User: How can a nanobody grip a small surface where helix, strand and loop meet, and charged side chains mingle with oily ones? The target is a DinI-like family protein from Erwinia.

Target sequence: MLLDVTINKESGLGKEKLQAFEAELHRQVIAVFPATKISVHESIESGFEMAGFTLESDRHALTRILQTTMQTFQIPY

Starting nanobody: QVQLQESGGGLVQAGGSLRLSCAVSGSISSFVEMDWYRQAPGKQRELVASLSNILVKYYADSVKGRFTITRDNAKNTVYLQMNSLKPEDTAVYYCHASKDWSVDPDSDNHYWGQGTQVTVSS

Modelled complex:
Amino acid sequence: MLLDVTINKESGLGKEKLQAFEAELHRQVIAVFPATKISVHESIESGFEMAGFTLESDRHALTRILQTTMQTFQIPY
Amino acid sequence: QVQLQESGGGLVQAGGSLRLSCAVSGSISSFVEMDWYRQAPGKQRELVASLSNILVKYYADSVKGRFTITRDNAKNTVYLQMNSLKPEDTAVYYCHASKDWSVDPDSDNHYWGQGTQVTVSS
Repeated sequence: MLLDVTINKESGLGKEKLQAFEAELHRQVIAVFPATKISVHESIESGFEMAGFTLESDRHALTRILQTTMQTFQIPY
Repeated sequence: QVQLQESGGGLVQAGGSLRLSCAVSGSISSFVEMDWYRQAPGKQRELVASLSNILVKYYADSVKGRFTITRDNAKNTVYLQMNSLKPEDTAVYYCHASKDWSVDPDSDNHYWGQGTQVTVSS
């Protein structure tokens, strides 16, 4: 199972805030989905994609974790 | 009264492309998720692609890399770009939208279009 998060590098986050976001996202996701691989990248465009989550309730839970964590770190989407 | 209307279906040769549209009569921003489902004859309806209100995407394994879900908030429309079409993609395609994270598709917070036929000939 995979969660791929791409953050726009011009979002103004700074390296420390991005590292803190990645660490918190990893902690929250692994607490519920321990086998999930999480990739957080910077690029000229933002994007979010999950793979291997065949159960609808799992996809919704993961989406809510991502949404809450992004709100906590004030990351635009 | 929210209504969803699909369009863009039709007959296409294998390897071809189609773009489906789902027009929303209300505001698309009121939904937490918009999806495309499909149902082939004799099969259960299956999720094809999903797009959340924070733009998180999901694709069924059978369509990953070939289909792309997008939305246009100004037009209140969701799209499904279907490339490299195969005969097994033949189905009625349904637009679905939800106003909450409930998984009950028959609840008052879930809306369905009437469907558009996609037929892929070999």

Model: It has to bury the oily groups while finding partners for polar groups that lose their water. Every structure and outcome here is computed, with no measured affinity behind it. Numbering runs sequentially along each chain, not by an antibody scheme.

User: The first step is I54V, in the binder's CDR2. What happens?

Model: The starting design has no reliable placement on the target, so I54 has no known partners. Computed binding goes down. The valine variant is just as hard to place, leaving the loss unexplained.

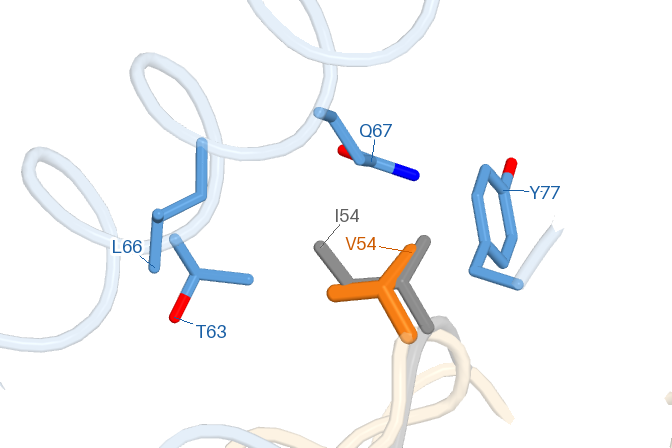
I54V near target T63, L66, Q67 and Y77, with the old side chain gray, the new one orange and target residues blue. Each close-up shows one of several predicted models, with close polar atoms joined by dashes; a bond that most other predictions lack is treated as absent in the text.

User: What about N53Q next door?

Model: N53's contacts are also unknown. Predicted affinity is about the same. The longer amide leaves the docking uncertain, and the starting design stays.

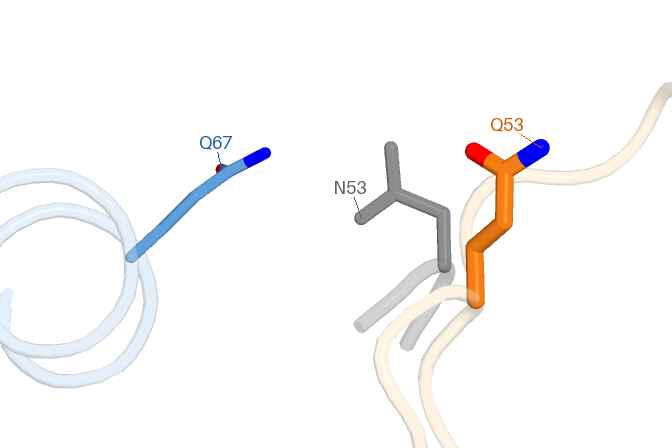
N53Q with target Q67.

User: And V56A+Y58R, both in CDR2?

Model: Neither old residue can be assigned a partner. The pair is expected to hurt. With the placement still unsettled and the mutations made together, neither can be singled out.

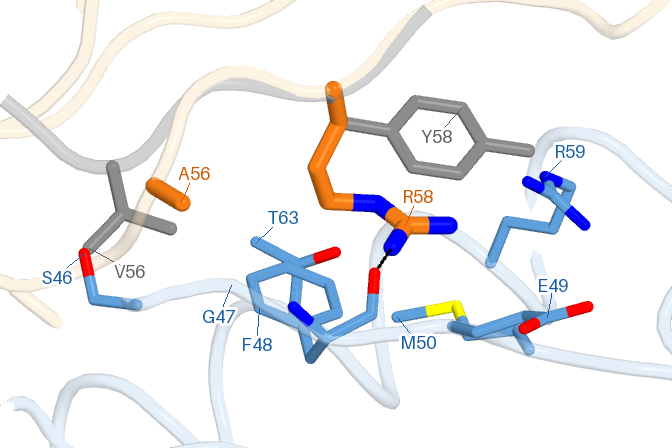
V56A+Y58R with target F48, E49, M50 and R59, the old binder overlaid on the new pose.

User: Y59K swaps a CDR2 ring for a positive charge. How does it fare?

Model: What binder Y59 touches is unclear at this stage. Predicted affinity decreases, and no dependable pose emerges to say why.

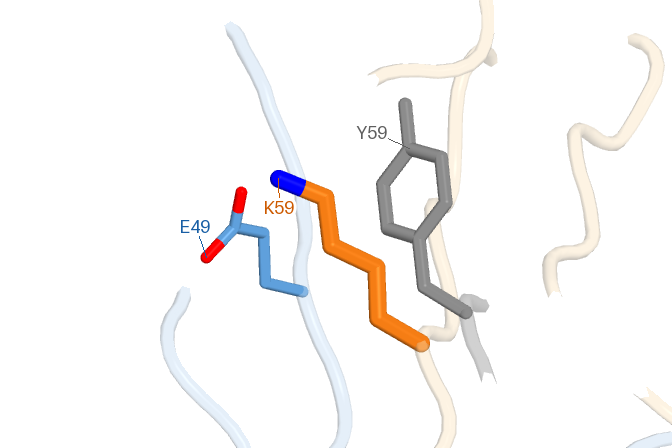
Y59K with target E49.

User: What does I54Y do?

Model: I54 still has no defined neighbors. Computed binding goes down, again without a trustworthy pose. A larger residue here, like a smaller one, falls short of isoleucine, so the starting sequence remains the best design so far.

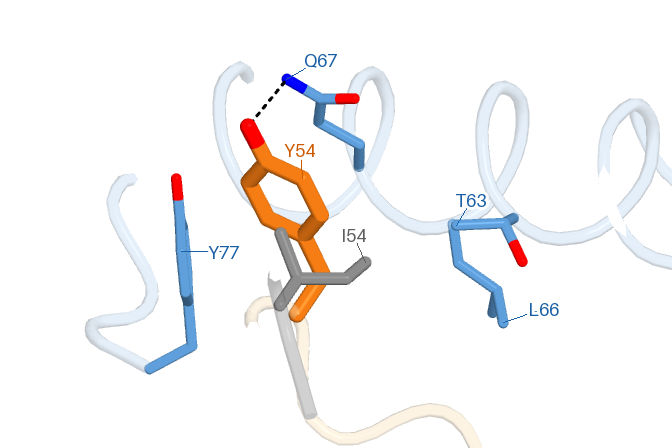
I54Y with target T63, L66, Q67 and Y77.

User: Next is L55K+V103L, in CDR2 and CDR3.

Model: Neither L55 nor V103 has established contacts. Predicted affinity increases, and both mutations are carried forward. A credible pose appears: binder K55 hydrogen-bonds to target S46, pairs backbones with F48, and rests against F48 and Y77, while binder L103 lies against target E56 and S57. Either mutation, or both, could be responsible.

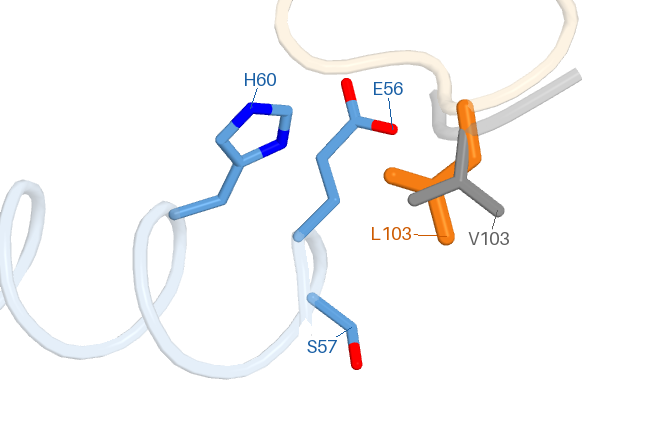
V103L with target E56, S57 and H60.

User: What about Y58H on that design?

Model: Binder Y58 sits against target M50, F53 and R59. Computed binding goes up, and H58 is kept. It retains those neighbors, adds A51, and hydrogen-bonds to the backbone of G52 and F53. The smaller ring, with its polar nitrogens, probably suits this loop's exposed backbone.

The rest of the binder adjusts too. V32 meets target H60, and E33 forms a salt bridge with target R59. Meanwhile K55 eases away from F48 and Y77, and W101 loses a hydrogen bond to H60 involving backbone.

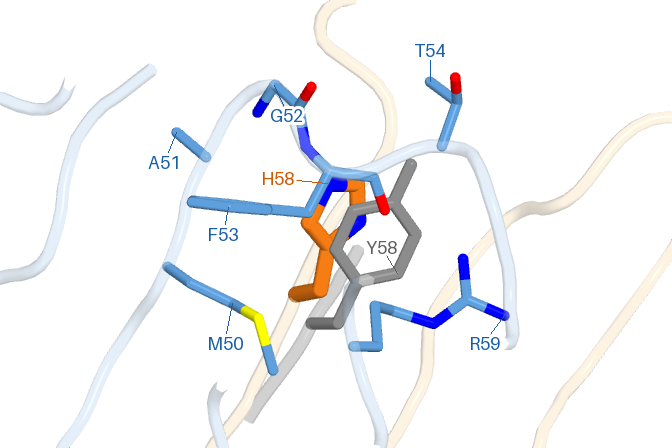
Y58H with target M50, A51, G52, F53 and R59.

User: How does W101E, in CDR3, turn out?

Model: W101 now makes no consistent contact with the target. The mutation is expected to help and joins the best design so far. E101 only grazes target S57, but binder H110 gains a hydrogen bond to target E56. The benefit may be indirect, with CDR3 settling differently once the bulky ring is gone.

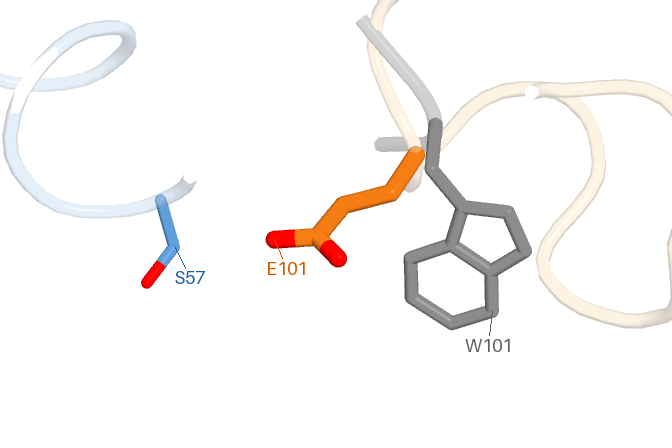
W101E with target S57.

User: E33D shortens an acid in CDR1. Does that matter?

Model: Binder E33 lies against target R59 and H60 and forms the salt bridge with R59, despite the negative E56 nearby. Predicted affinity decreases sharply, so E33 stays. D33 hydrogen-bonds to H60 but loses the bridge and remains near E56. Binder S98 gains a hydrogen bond to E56, while S52 and I54 lose touch with target T63 and L66, respectively. Aspartate seems too short to reach the arginine, yet still pays for the repulsion.

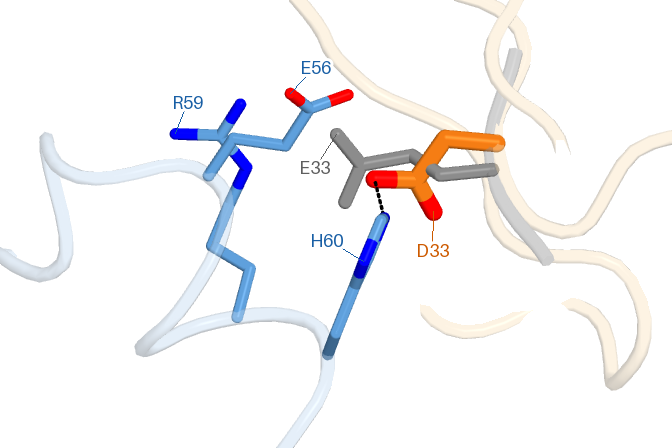
E33D with target E56, R59 and H60.

User: And I54L?

Model: Binder I54 nestles among target T63, L66, Q67 and Y77. Computed binding goes down steeply, and the mutation is dropped. Leucine touches the same residues, so the contacts alone don't explain it. Since valine and tyrosine also fare worse, the position may need both isoleucine's size and its branching near the backbone.

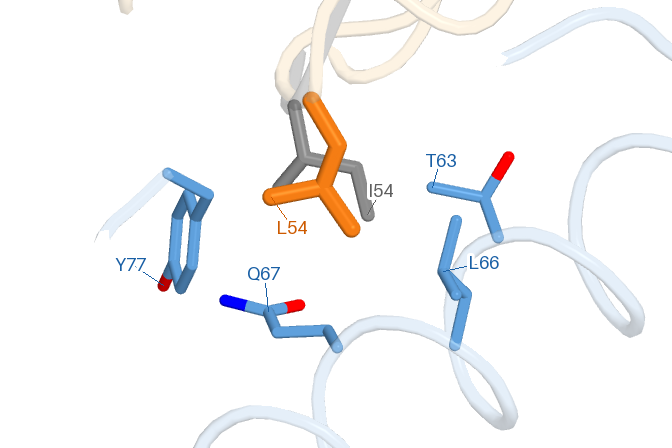
I54L with target T63, L66, Q67 and Y77.

User: What about S52T, in CDR2?

Model: Binder S52 rests against target T63. Predicted affinity is essentially unchanged, and serine stays. Threonine keeps that contact, and binder S50 gains a hydrogen bond to target R59. There appears to be room for a methyl group, but no net reward.

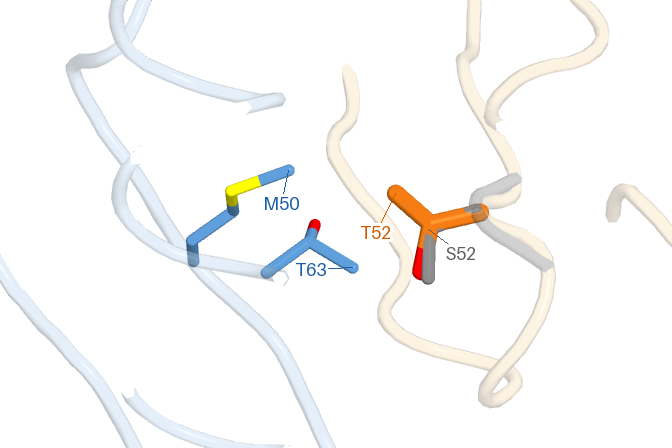
S52T with target M50 and T63.

User: S98A removes a hydroxyl in CDR3. What follows?

Model: Binder S98 hydrogen-bonds to target H60. The mutation is expected to hurt and is not kept. Alanine merely brushes E56 and H60, and binder H110 loses its bond to E56. The hydroxyl probably helps hold CDR3 against the helix.

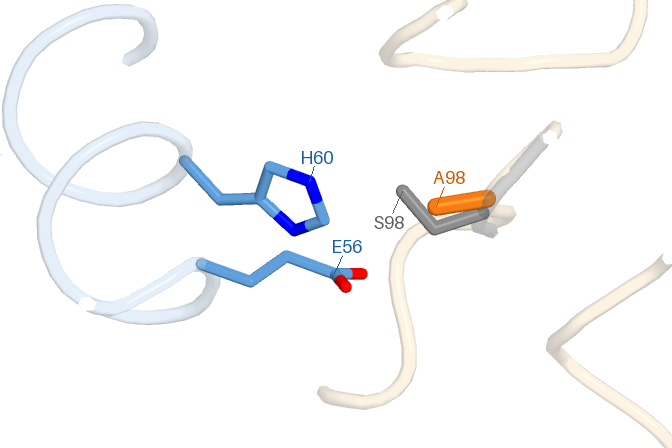
S98A with target E56 and H60.

User: How does S52E go?

Model: The starting point is again serine against target T63. Computed binding goes down a long way, and S52 is retained. The variant can no longer be placed reliably. Given that threonine is tolerated, a long, charged side chain may simply not fit this close to the helix.

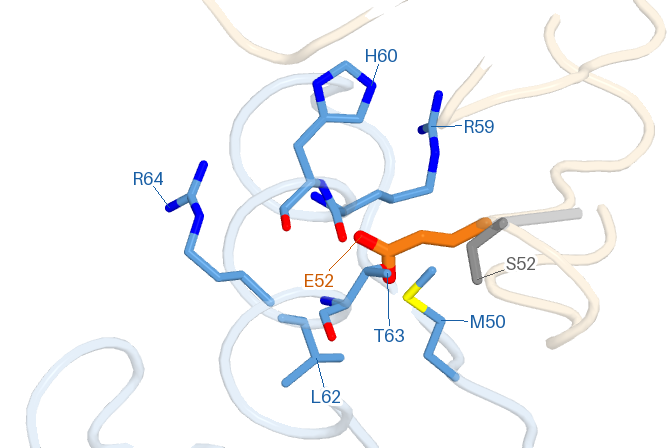
S52E overlaid on the earlier design's pose, with target M50, R59, H60, L62, T63 and R64.

User: What does K55G do?

Model: By now binder K55 has only a glancing contact with target F48. Predicted affinity increases, and G55 goes into the best design so far. Glycine skims F48 just as lightly, so no new contact accounts for the gain. Its flexible backbone may ease the CDR2 turn, and the lysine side chain appears dispensable.

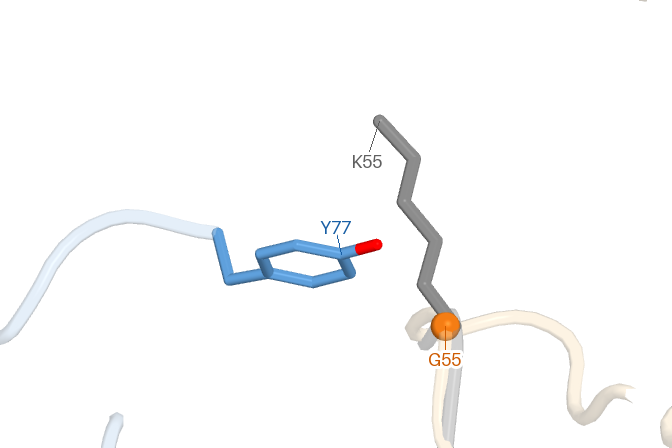
K55G with target Y77.

User: And E33D with G55 in place?

Model: E33 still touches target H60 and bridges to R59, close to E56. Once more, predicted affinity decreases greatly and glutamate stays. D33 again trades the bridge for a hydrogen bond to H60, and this time binder H110 loses its bond to E56. The repeat supports the idea that reach matters here.

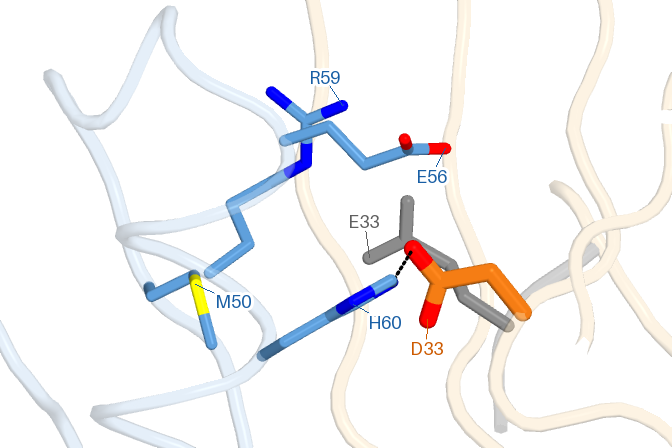
E33D with target M50, E56, R59 and H60.

User: What about Y59Q+S98K?

Model: Binder Y59 leans on target E49, and S98 hydrogen-bonds to target H60. The pair is expected to hurt badly and is discarded. Q59 finds no lasting partner, while K98 presses against E56 and H60 and forms a salt bridge with E56. However, binder E33 loosens against target R59, D100 loses its salt bridge with target R64, and H110 loses its bond to E56. Lysine may crowd this polar network, but the missing tyrosine could matter too.

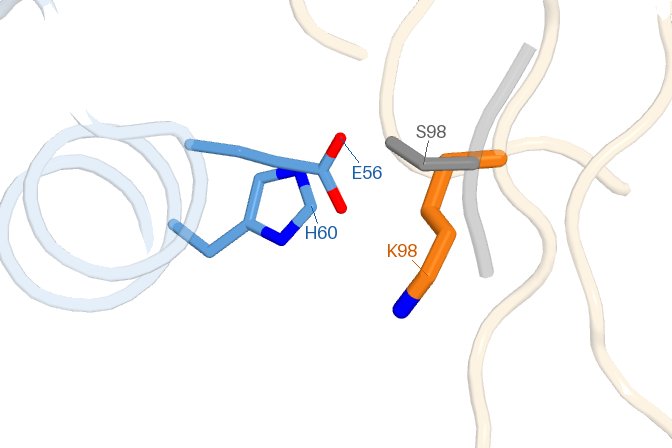
S98K with target E56 and H60.

User: Which design comes out on top, and what does this target want?

Model: The best overall carries L55G+Y58H+W101E+V103L. Its predicted binding is far stronger than the start's, and its interface is modelled with confidence.

Final nanobody: QVQLQESGGGLVQAGGSLRLSCAVSGSISSFVEMDWYRQAPGKQRELVASLSNIGVKHYADSVKGRFTITRDNAKNTVYLQMNSLKPEDTAVYYCHASKDESLDPDSDNHYWGQGTQVTVSS

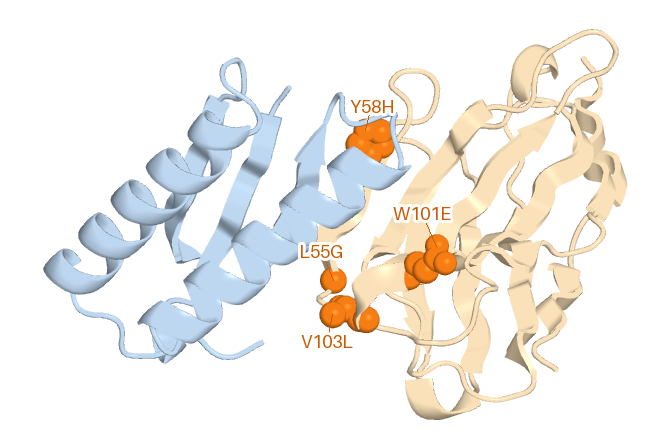
The final complex, with the target pale blue, the binder pale orange and side chains that differ from the start as orange spheres.

The predictions favor a CDR2 that spans the target's strand and helix. Binder I54 fits among target T63, L66, Q67 and Y77, and H58 offers a compact polar ring to the M50 to F53 stretch. Position 52 suits serine or threonine, and 55 does best as glycine. Along the strand, binder K57 pairs backbones with target F48 and M50, V56 covers F48 to M50, and Y59 and framework K64 engage E49.

On the helix's polar face, they favor binder E33 reaching target R59 and a small hydroxyl at 98 for H60. Binder D100 pairs with target R64 and H110 with E56, though neither is varied. At 101, glutamate is preferred to tryptophan.

They disfavor aspartate at 33, glutamate at 52, alanine at 98, lysine at 59, and valine, leucine or tyrosine at 54. A new salt bridge is also no guarantee of better predicted binding when established contacts are lost along with it.